# Interface mutations in a minibinder against the Fido domain of Fic

The target was the Fido domain of protein adenylyltransferase Fic from Nematostella vectensis: ITIDDIIEIHRRVLGHAHPLEAGRYRSTQVFVSDHVPPAPEDLEKQMNAFNDWLLSKDPEILHPIEFAALSHYKLVYIHPFTDGNGRTARLLMNAILMRAGFPPVIIRFQDRHDYYEYLNQANHGDIRPFIRFVAR

The starting design was a minibinder of 93 residues: QNNDSPEEQAEDRREMYDTVELYLFLIPGEIAENLAYLKEVGVDVSKYEGALAQALVERDKYAKQKDLEAMARVLNRLMRLYKRLRRIRAAQQ

Computed backbone of the complex, before any changes:
Amino acid sequence: ITIDDIIEIHRRVLGHAHPLEAGRYRSTQVFVSDHVPPAPEDLEKQMNAFNDWLLSKDPEILHPIEFAALSHYKLVYIHPFTDGNGRTARLLMNAILMRAGFPPVIIRFQDRHDYYEYLNQANHGDIRPFIRFVAR
Amino acid sequence: QNNDSPEEQAEDRREMYDTVELYLFLIPGEIAENLAYLKEVGVDVSKYEGALAQALVERDKYAKQKDLEAMARVLNRLMRLYKRLRRIRAAQQ
């Protein structure tokens, strides 16, 4: 899994509806609740660092569910796209699970409050509730 | 009883559809890579190549119809094939 895979996922998610934005990093500063993602000029650096992290992980040390959850979280934290960050992150997470032989994890609408709450706890230093949420 | 509104159910179905569709287009490449490796090391993969080819025909048919349930059945078959090939490959190492 690489940054190119993430960009391709985003193109598939948005390509029909928003062809000019699909696969391109945002050019504007955004705010996600009380989280301030990187400035647009820093996105390439942040995404390259994320790519290095993705390539450095040893599946024998980091369990695939943990790797998938962390990958999802890191992507939404950076928030590189104008739209489709959540969907792209969920598909990235599932692509990692698929390659490890796990069935897909679907975040249902009724679980969305908990999903966002666990991501918020990750923003404040505790990713464990989100990992458990993915693992269930 | 399911308390989800029609809008909530439609959103869950769209999420499922996007995930299944993505997997159906990604997993064949993973299967093909494993088949190529096994063929190179001398394993007879002809029945697995046939199973992949048949599944891809069904994938294209059901994706054109946007038939999520049928697409999911094809995906389950592809995932089982993928896991089997991974086990066979692991036994070569």
């Amino acid at each position: 899994i690489t940054i190119d895979d993430i960009i391709e996922i985003h193109r598939r998610v948005l390509g029909h509806a928003h062809p000019l934005e699909a696969g391109r990093y945002r050019s504007t500063q955004v705010f996600v609740s009380d989280h301030v993602p990187p400035a647009p000029e820093d996105l390439e650096k942040q995404m390259n660092a994320f790519n290095d992290w993705l390539l450095s992980k040893d599946p024998e040390i980091l369990h695939p569910i943990e790797f998938a959850a962390l990958s999802h979280y890191k992507l939404v934290y950076i928030h590189p796209f104008t739209d489709g960050n959540g969907r792209t992150a969920r598909l990235l997470m599932n692509a990692i699970l698929m390659r490890a032989g796990f069935p897909p994890v679907i975040i249902r609408f009724q679980d969305r409050h908990d999903y966002y709450e666990y991501l918020n706890q990750a923003n404040h230093g505790d990713i464990r509730p989100f990992i458990r949420f993915v693992a269930r | 009883q399911n308390n989800d509104s029609p809008e909530e159910q439609a959103e869950d179905r769209r999420e499922m559809y996007d995930t299944v569709e993505l997997y159906l287009f990604l997993i064949p490449g993973e299967i093909a890579e494993n088949l190529a490796y096994l063929k190179e090391v001398g394993v007879d993969v002809s029945k697995y190549e046939g199973a992949l080819a048949q599944a891809l025909v069904e994938r294209d048919k059901y994706a054109k119809q946007k038939d999520l349930e049928a697409m999911a059945r094809v995906l389950n078959r592809l995932m089982r094939l993928y896991k089997r090939l991974r086990r066979i490959r692991a036994a070569q190492q």

The site comprised a helical stretch of the target, from R90 to A100, and the following loop, from G101 to Q110. Arginines there accompanied hydrophobic residues such as L91, M98, I106 and F109. Binder helix 1 lay along this surface, while helix 3 met it around target R99 to G101.

All structures and effects on binding came from computer modelling, and none was measured. Each mutant was made from, and compared with, the best design so far, termed the template. Mutations always refer to the binder.

## D4F/E8D/E15Q/Y82H

Binder D4, in a loop, grazed target R108, and E8 rested on target F109. Binder E15 formed a salt bridge with target R90 and touched I106, while Y82 hydrogen-bonded to the target backbone at R99. The combination was predicted to be harmful. The pose shifted: D8 kept its contact and Q15 reached the backbone of target I107, but F4 and H82 had no steady partner. Histidine may have been too short to replace tyrosine, although its effect was not isolated.

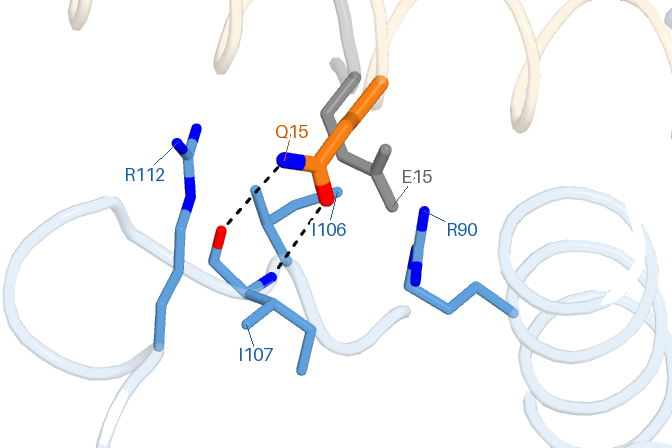
E15Q beside target R90, I106, I107 and R112, with the old side chain gray, the new one orange and target residues blue. Here and below, any dashes link polar atoms that lie close in one sampled model; the description keeps to bonds found in a majority of the models.

## E8N/D12E/Y23A/M79Q

Binder E8 and D12 lay against target F109, Y23 against target N94, M98 and P104, and M79 against target G101. Replacing them was predicted to be harmless, though without benefit. E12 gained a salt bridge to target R108, A23 retained only target M98, and Q79 made little contact. Gains and losses may have cancelled.

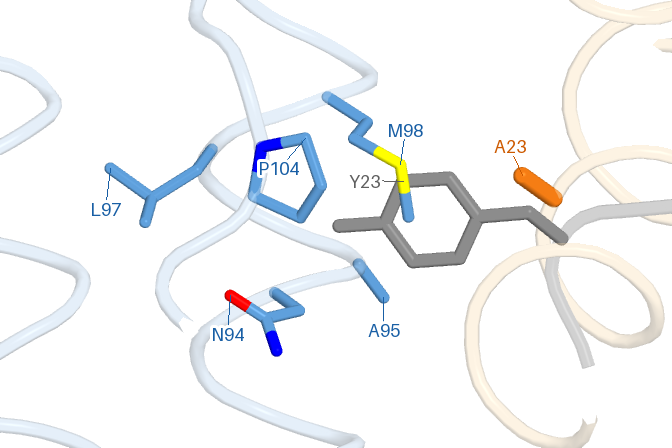
Y23A with target N94, A95, M98 and P104.

## E15Q/Y23M/D60R/R86K

In the template, E15 paired with target R90, Y23 bonded to the target backbone at N94, and R86 did so at R99 and A100. D60, on helix 2, had no regular partner. This set was predicted to be harmful. M23 lay on target N94, A95 and M98, Q15 traded the salt bridge for hydrogen bonds, and K86 lost target A100. Lysine's more limited hydrogen bonding was one possible cause.

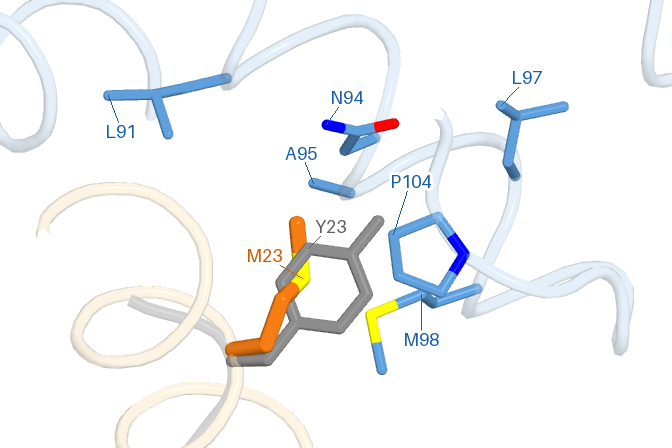
Y23M among target L91, N94, A95, M98 and P104.

## E15Q

This mutation alone removed the charge that paired binder E15 with target R90. It was predicted to be harmless, and the template was retained. Q15 still touched target I106 and added a hydrogen bond to the backbone of I107, which plausibly offset the lost salt bridge.

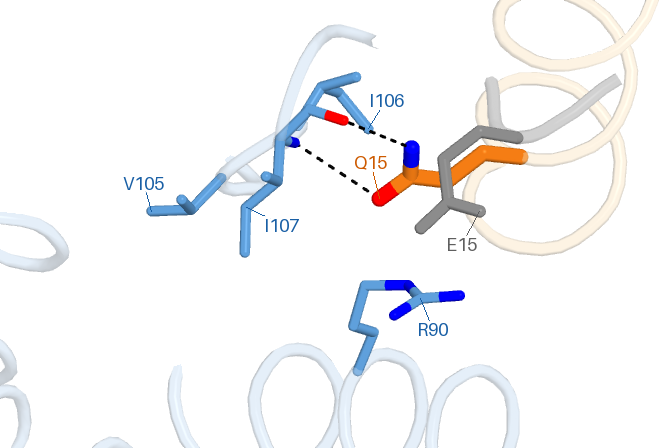
E15Q with target R90, V105, I106 and I107.

## M79F

On binder helix 3, M79 rested against target G101. Phenylalanine was predicted to be a harmless replacement, but offered no advantage and was not kept. Its ring also reached target M98 and F102, suggesting that wider hydrophobic contact here added little.

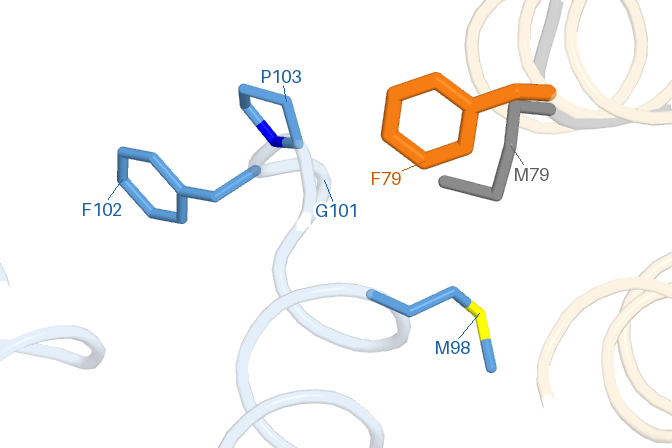
M79F facing target M98, G101, F102 and P103.

## M79Y

The same methionine, next to target G101, was changed to tyrosine. This was predicted to be very harmful, and the binder could no longer be placed reliably. Since phenylalanine was tolerated, the added hydroxyl was the likely problem, perhaps lacking room or a hydrogen-bond partner.

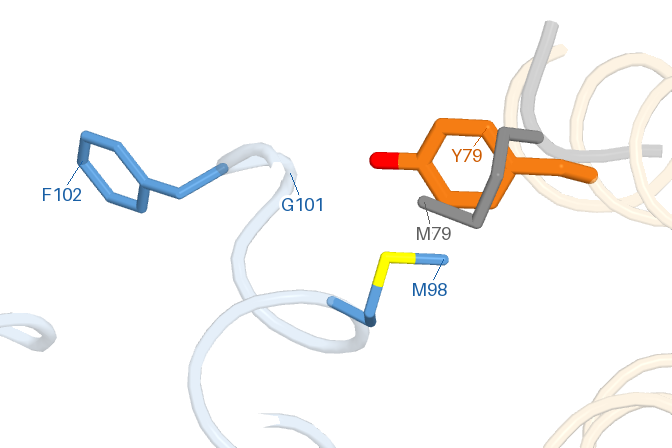
M79Y near target M98, G101 and F102.

## Y23A

Binder Y23 spanned target N94, M98 and P104 and hydrogen-bonded to the N94 backbone. Truncation to alanine was predicted to be helpful, and this mutant became the template. A23 touched only target M98, but binder L26 now reached target A95 and R99. Removing the ring may have let helix 1 settle more favorably against the target helix.

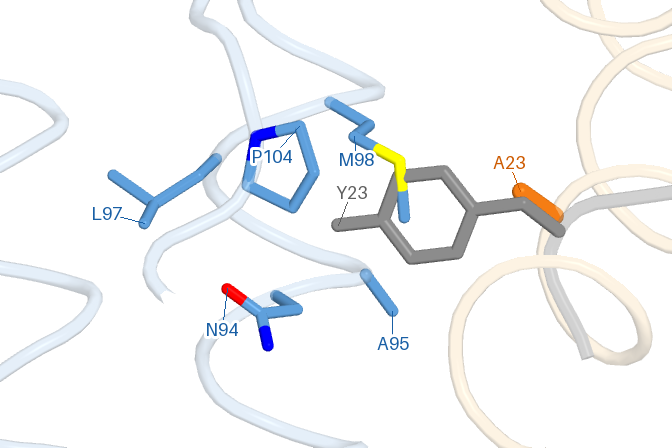
Y23A opposite target N94, L97, M98 and P104.

## N3D/E8F/E15G/A23I

Binder N3 had no steady partner, whereas E8, E15 and A23 met target F109, R90 and M98, respectively. Together, the mutations were predicted to be severely harmful. No trustworthy pose remained to explain why. Glycine could have loosened helix 1, and isoleucine could have crowded position 23, but neither was tested alone.

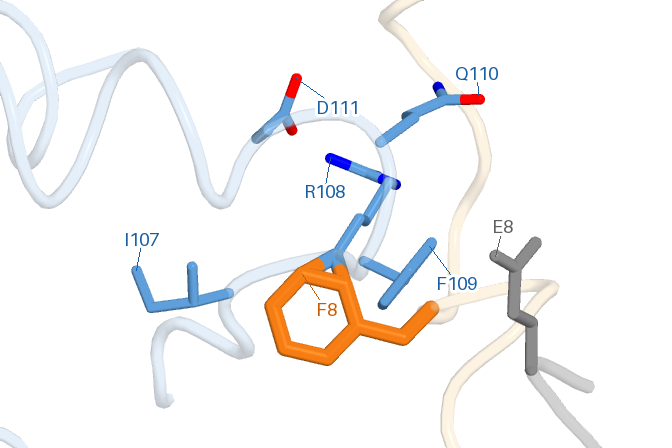
E8F near target R108, F109 and Q110, with the old binder laid onto the new pose.

## E15Q/D18M/I27E/M79W

Binder E15 paired with target R90, D18 touched target L91, and both I27 and M79 leaned on target M98. The predicted effect was very harmful, leaving the binding mode uncertain. A carboxylate beside the hydrophobic target M98 and a bulky tryptophan at binder position 79 were both plausible causes.

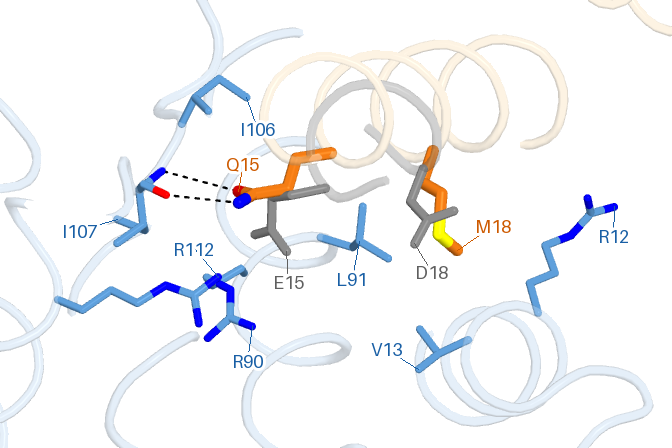
E15Q and D18M with target R12, R90, L91 and I106.

## L26D

L26, on binder helix 1, lay against target A95 and R99. Aspartate was predicted to be helpful, and it joined Y23A in the template. D26 formed a salt bridge with target R99, while binder L22 gained contact with target R12. This position apparently benefited more from matching the arginine's charge than from nonpolar packing.

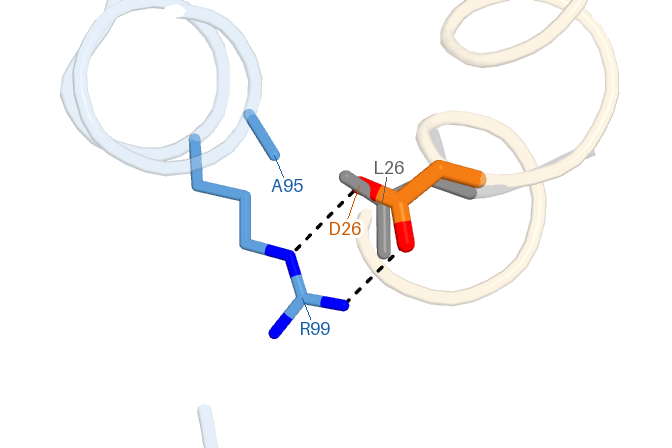
L26D beside target A95 and R99.

## E8N/A10F/E15Q/Y82R

Binder E8, E15 and Y82 engaged target F109, R90 and R99, respectively, and A10 made no lasting contact. This mutant was predicted to be strongly harmful. F10 found no partner, R82 bonded to the target backbone at M98 instead of R99, and binder D12 lost its links to target R108 and F109. Disturbance at both ends of the site may explain the size of the loss.

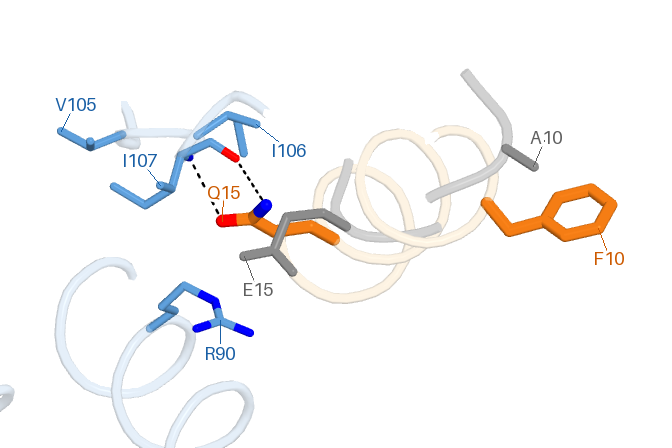
E15Q and A10F with target R90, I106 and I107.

## D12E/E15Q/D26L/Y82F

Binder D12, E15 and D26 formed salt bridges with target R108, R90 and R99, respectively, and Y82 bonded to the backbone of target R99. Changing them together was predicted to be harmful. The replacements all touched the target, but those salt bridges disappeared, and F82, lacking a hydroxyl, lost the backbone bond. The remaining packing and new hydrogen bonds seemingly did not compensate.

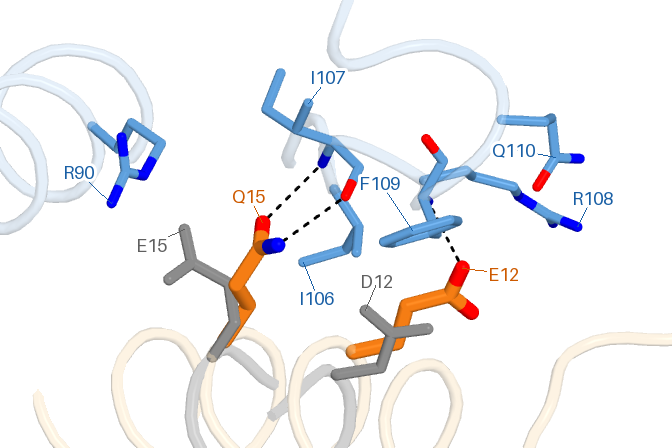
D12E and E15Q along target R90, I106, I107, R108 and F109.

## Q1L/E8I/L22K/K83Q

Binder Q1 brushed target Q110, E8 touched target F109, L22 sat among target I9, R12 and L91, and K83 met target G101. The substitutions were predicted to be very harmful. L1 and I8 lay on target F109 and Q83 bonded to target G101, but K22 brought a positive charge close to target R12. Binder D26 and E30 also lost their salt bridges to target R99. Repulsion from K22 may have contributed.

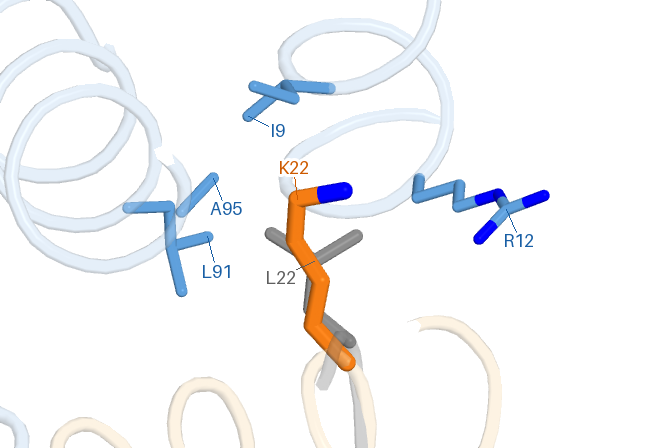
L22K among target I9, R12, L91 and A95.

## E15Q on the Y23A/L26D template

Binder E15 still paired with target R90 in this background. Here glutamine was predicted to be slightly harmful. Q15 again met target I106 and the I107 backbone, but binder E11, L22 and M79 lost contacts with target R112, L91 and G101, respectively. The exchange appeared nearly balanced, with its cost depending on the surrounding sequence.

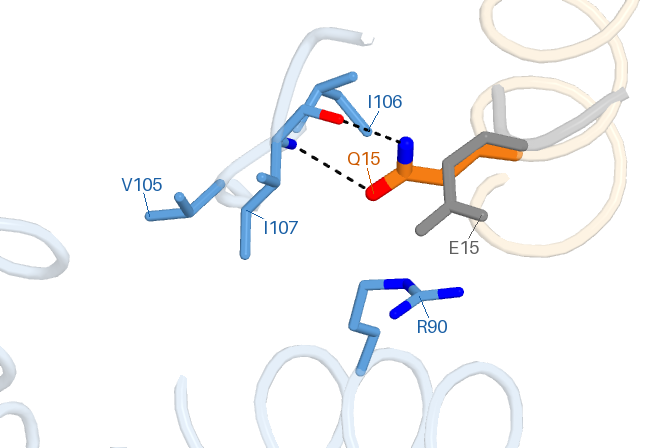
E15Q next to target R90 and V105 to I107.

## E8N

Binder E8 rested on target F109 near the start of helix 1. Asparagine was predicted to be harmless, and the template stayed unchanged. N8 kept the contact, while binder D12 switched its salt bridge from target R108 to R112. A negative charge at position 8 therefore seemed dispensable.

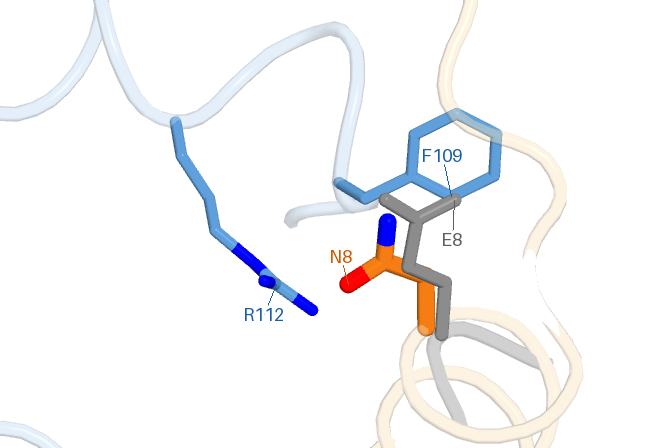
E8N with target F109 and R112.

## D12E/E15Q/T19L/R86K

Binder T19 nestled among target N94, P104 and I106. Binder D12 and E15 paired with target R108 and R90, and R86 bonded to the target backbone at R99. This combination was predicted to be severely harmful and gave no dependable pose. The other mutations had each appeared in designs that kept a pose, so crowding by the larger L19 was a reasonable but unproven explanation.

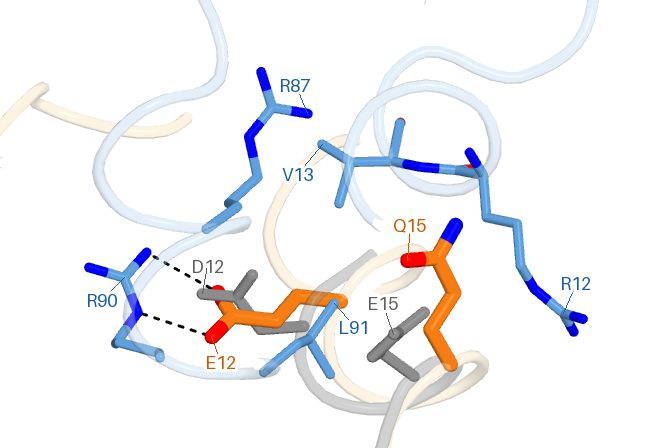
E15Q and D12E near target R12, R87, R90 and L91, with the old binder superimposed on the new pose.

## Q1N/E15Q/A23G/K83R

Binder Q1 skimmed target Q110, while E15, A23 and K83 contacted target R90, M98 and G101, respectively. The set was predicted to be helpful, and all four mutations entered the template. R83 and Q15 added hydrogen bonds to the target backbone at G101 and I107, whereas N1 and G23 scarcely met the target. The new bonds or the reduced bulk at position 23 may have helped, but no single mutation could be credited.

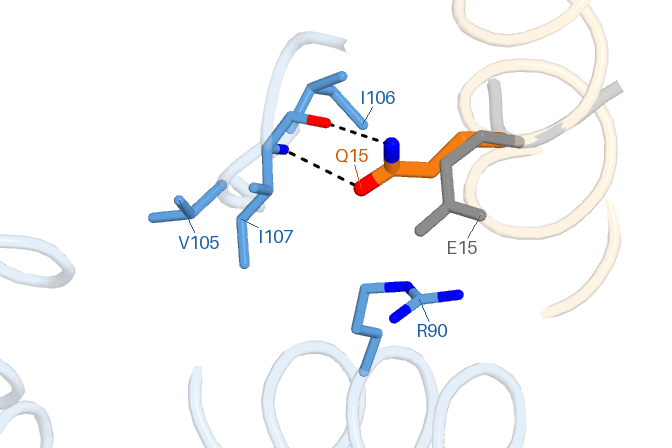
E15Q facing target R90, V105, I106 and I107.

## N3D/E8D/Y82L/R86K

Binder N3 lightly touched target Q110, E8 lay on target F109, and both Y82 and R86 bonded to the backbone of target R99. These changes were predicted to be harmful and were not kept. D3 gained a hydrogen bond to target H113, D8 paired with target R112, and K86 preserved the arginine's contacts. L82, however, hardly reached the target, a loss that may have outweighed the gains.

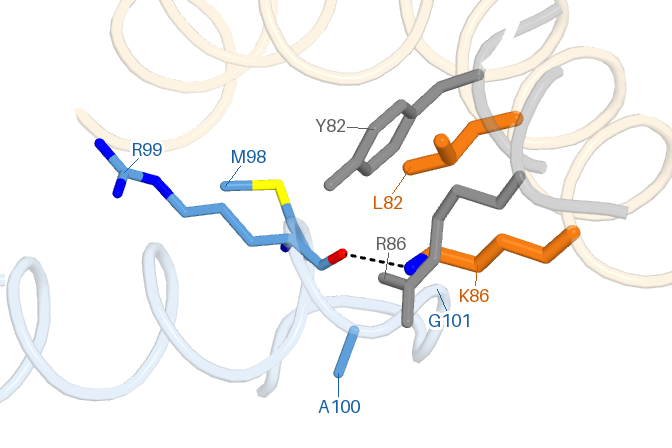
R86K and Y82L beside target M98, R99, A100 and G101.

## Q1N/E15Q/Y23G/L26D/K83R relative to the start

The best design of the series carried these five mutations: NNNDSPEEQAEDRRQMYDTVELGLFDIPGEIAENLAYLKEVGVDVSKYEGALAQALVERDKYAKQKDLEAMARVLNRLMRLYRRLRRIRAAQQ

It was predicted to bind far better than the starting design, and its interface was modelled with confidence.

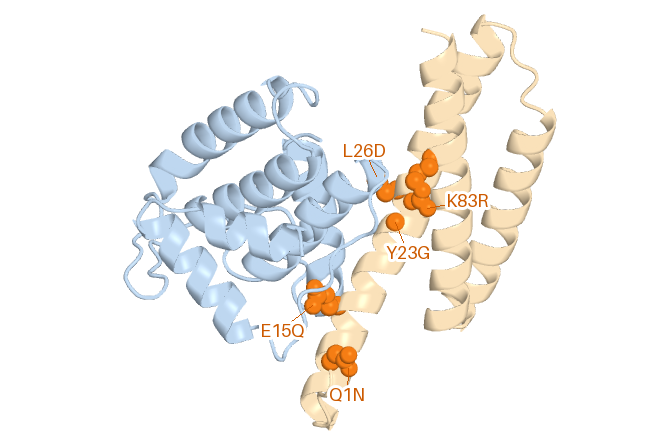
The whole final complex, with the target pale blue, the binder pale orange and side chains that differ from the start as orange spheres.

## Side-chain preferences of the site

The predictions most clearly favored a small residue at binder position 23, opposite target M98, and aspartate at position 26, which joined binder E30 in pairing with target R99. Single mutations supported both preferences.

Elsewhere on helix 1, the favored design placed D12 at target R108 and F109, M16 and the compact T19 against target I106, L22 on target L91 and A95, and I27 on target M98. These assignments rested on modelled contacts and, except for M16, on combined mutations. Position 15 accepted glutamate or glutamine, and position 8 glutamate or asparagine.

On helix 3, the predictions favored side chains able to donate hydrogen bonds to the target backbone from R99 to G101, namely Y82, R83 and R86. Every mutant that replaced Y82 or R86 fared worse, although neither was changed alone. Position 79 suited methionine or phenylalanine.

The clearest substitution to avoid was tyrosine at binder position 79. More tentatively, the predictions disfavored added bulk at 19 or 23, glycine at 15, tryptophan at 79, a positive charge at 22 beside target R12, and a negative charge at 27 against target M98.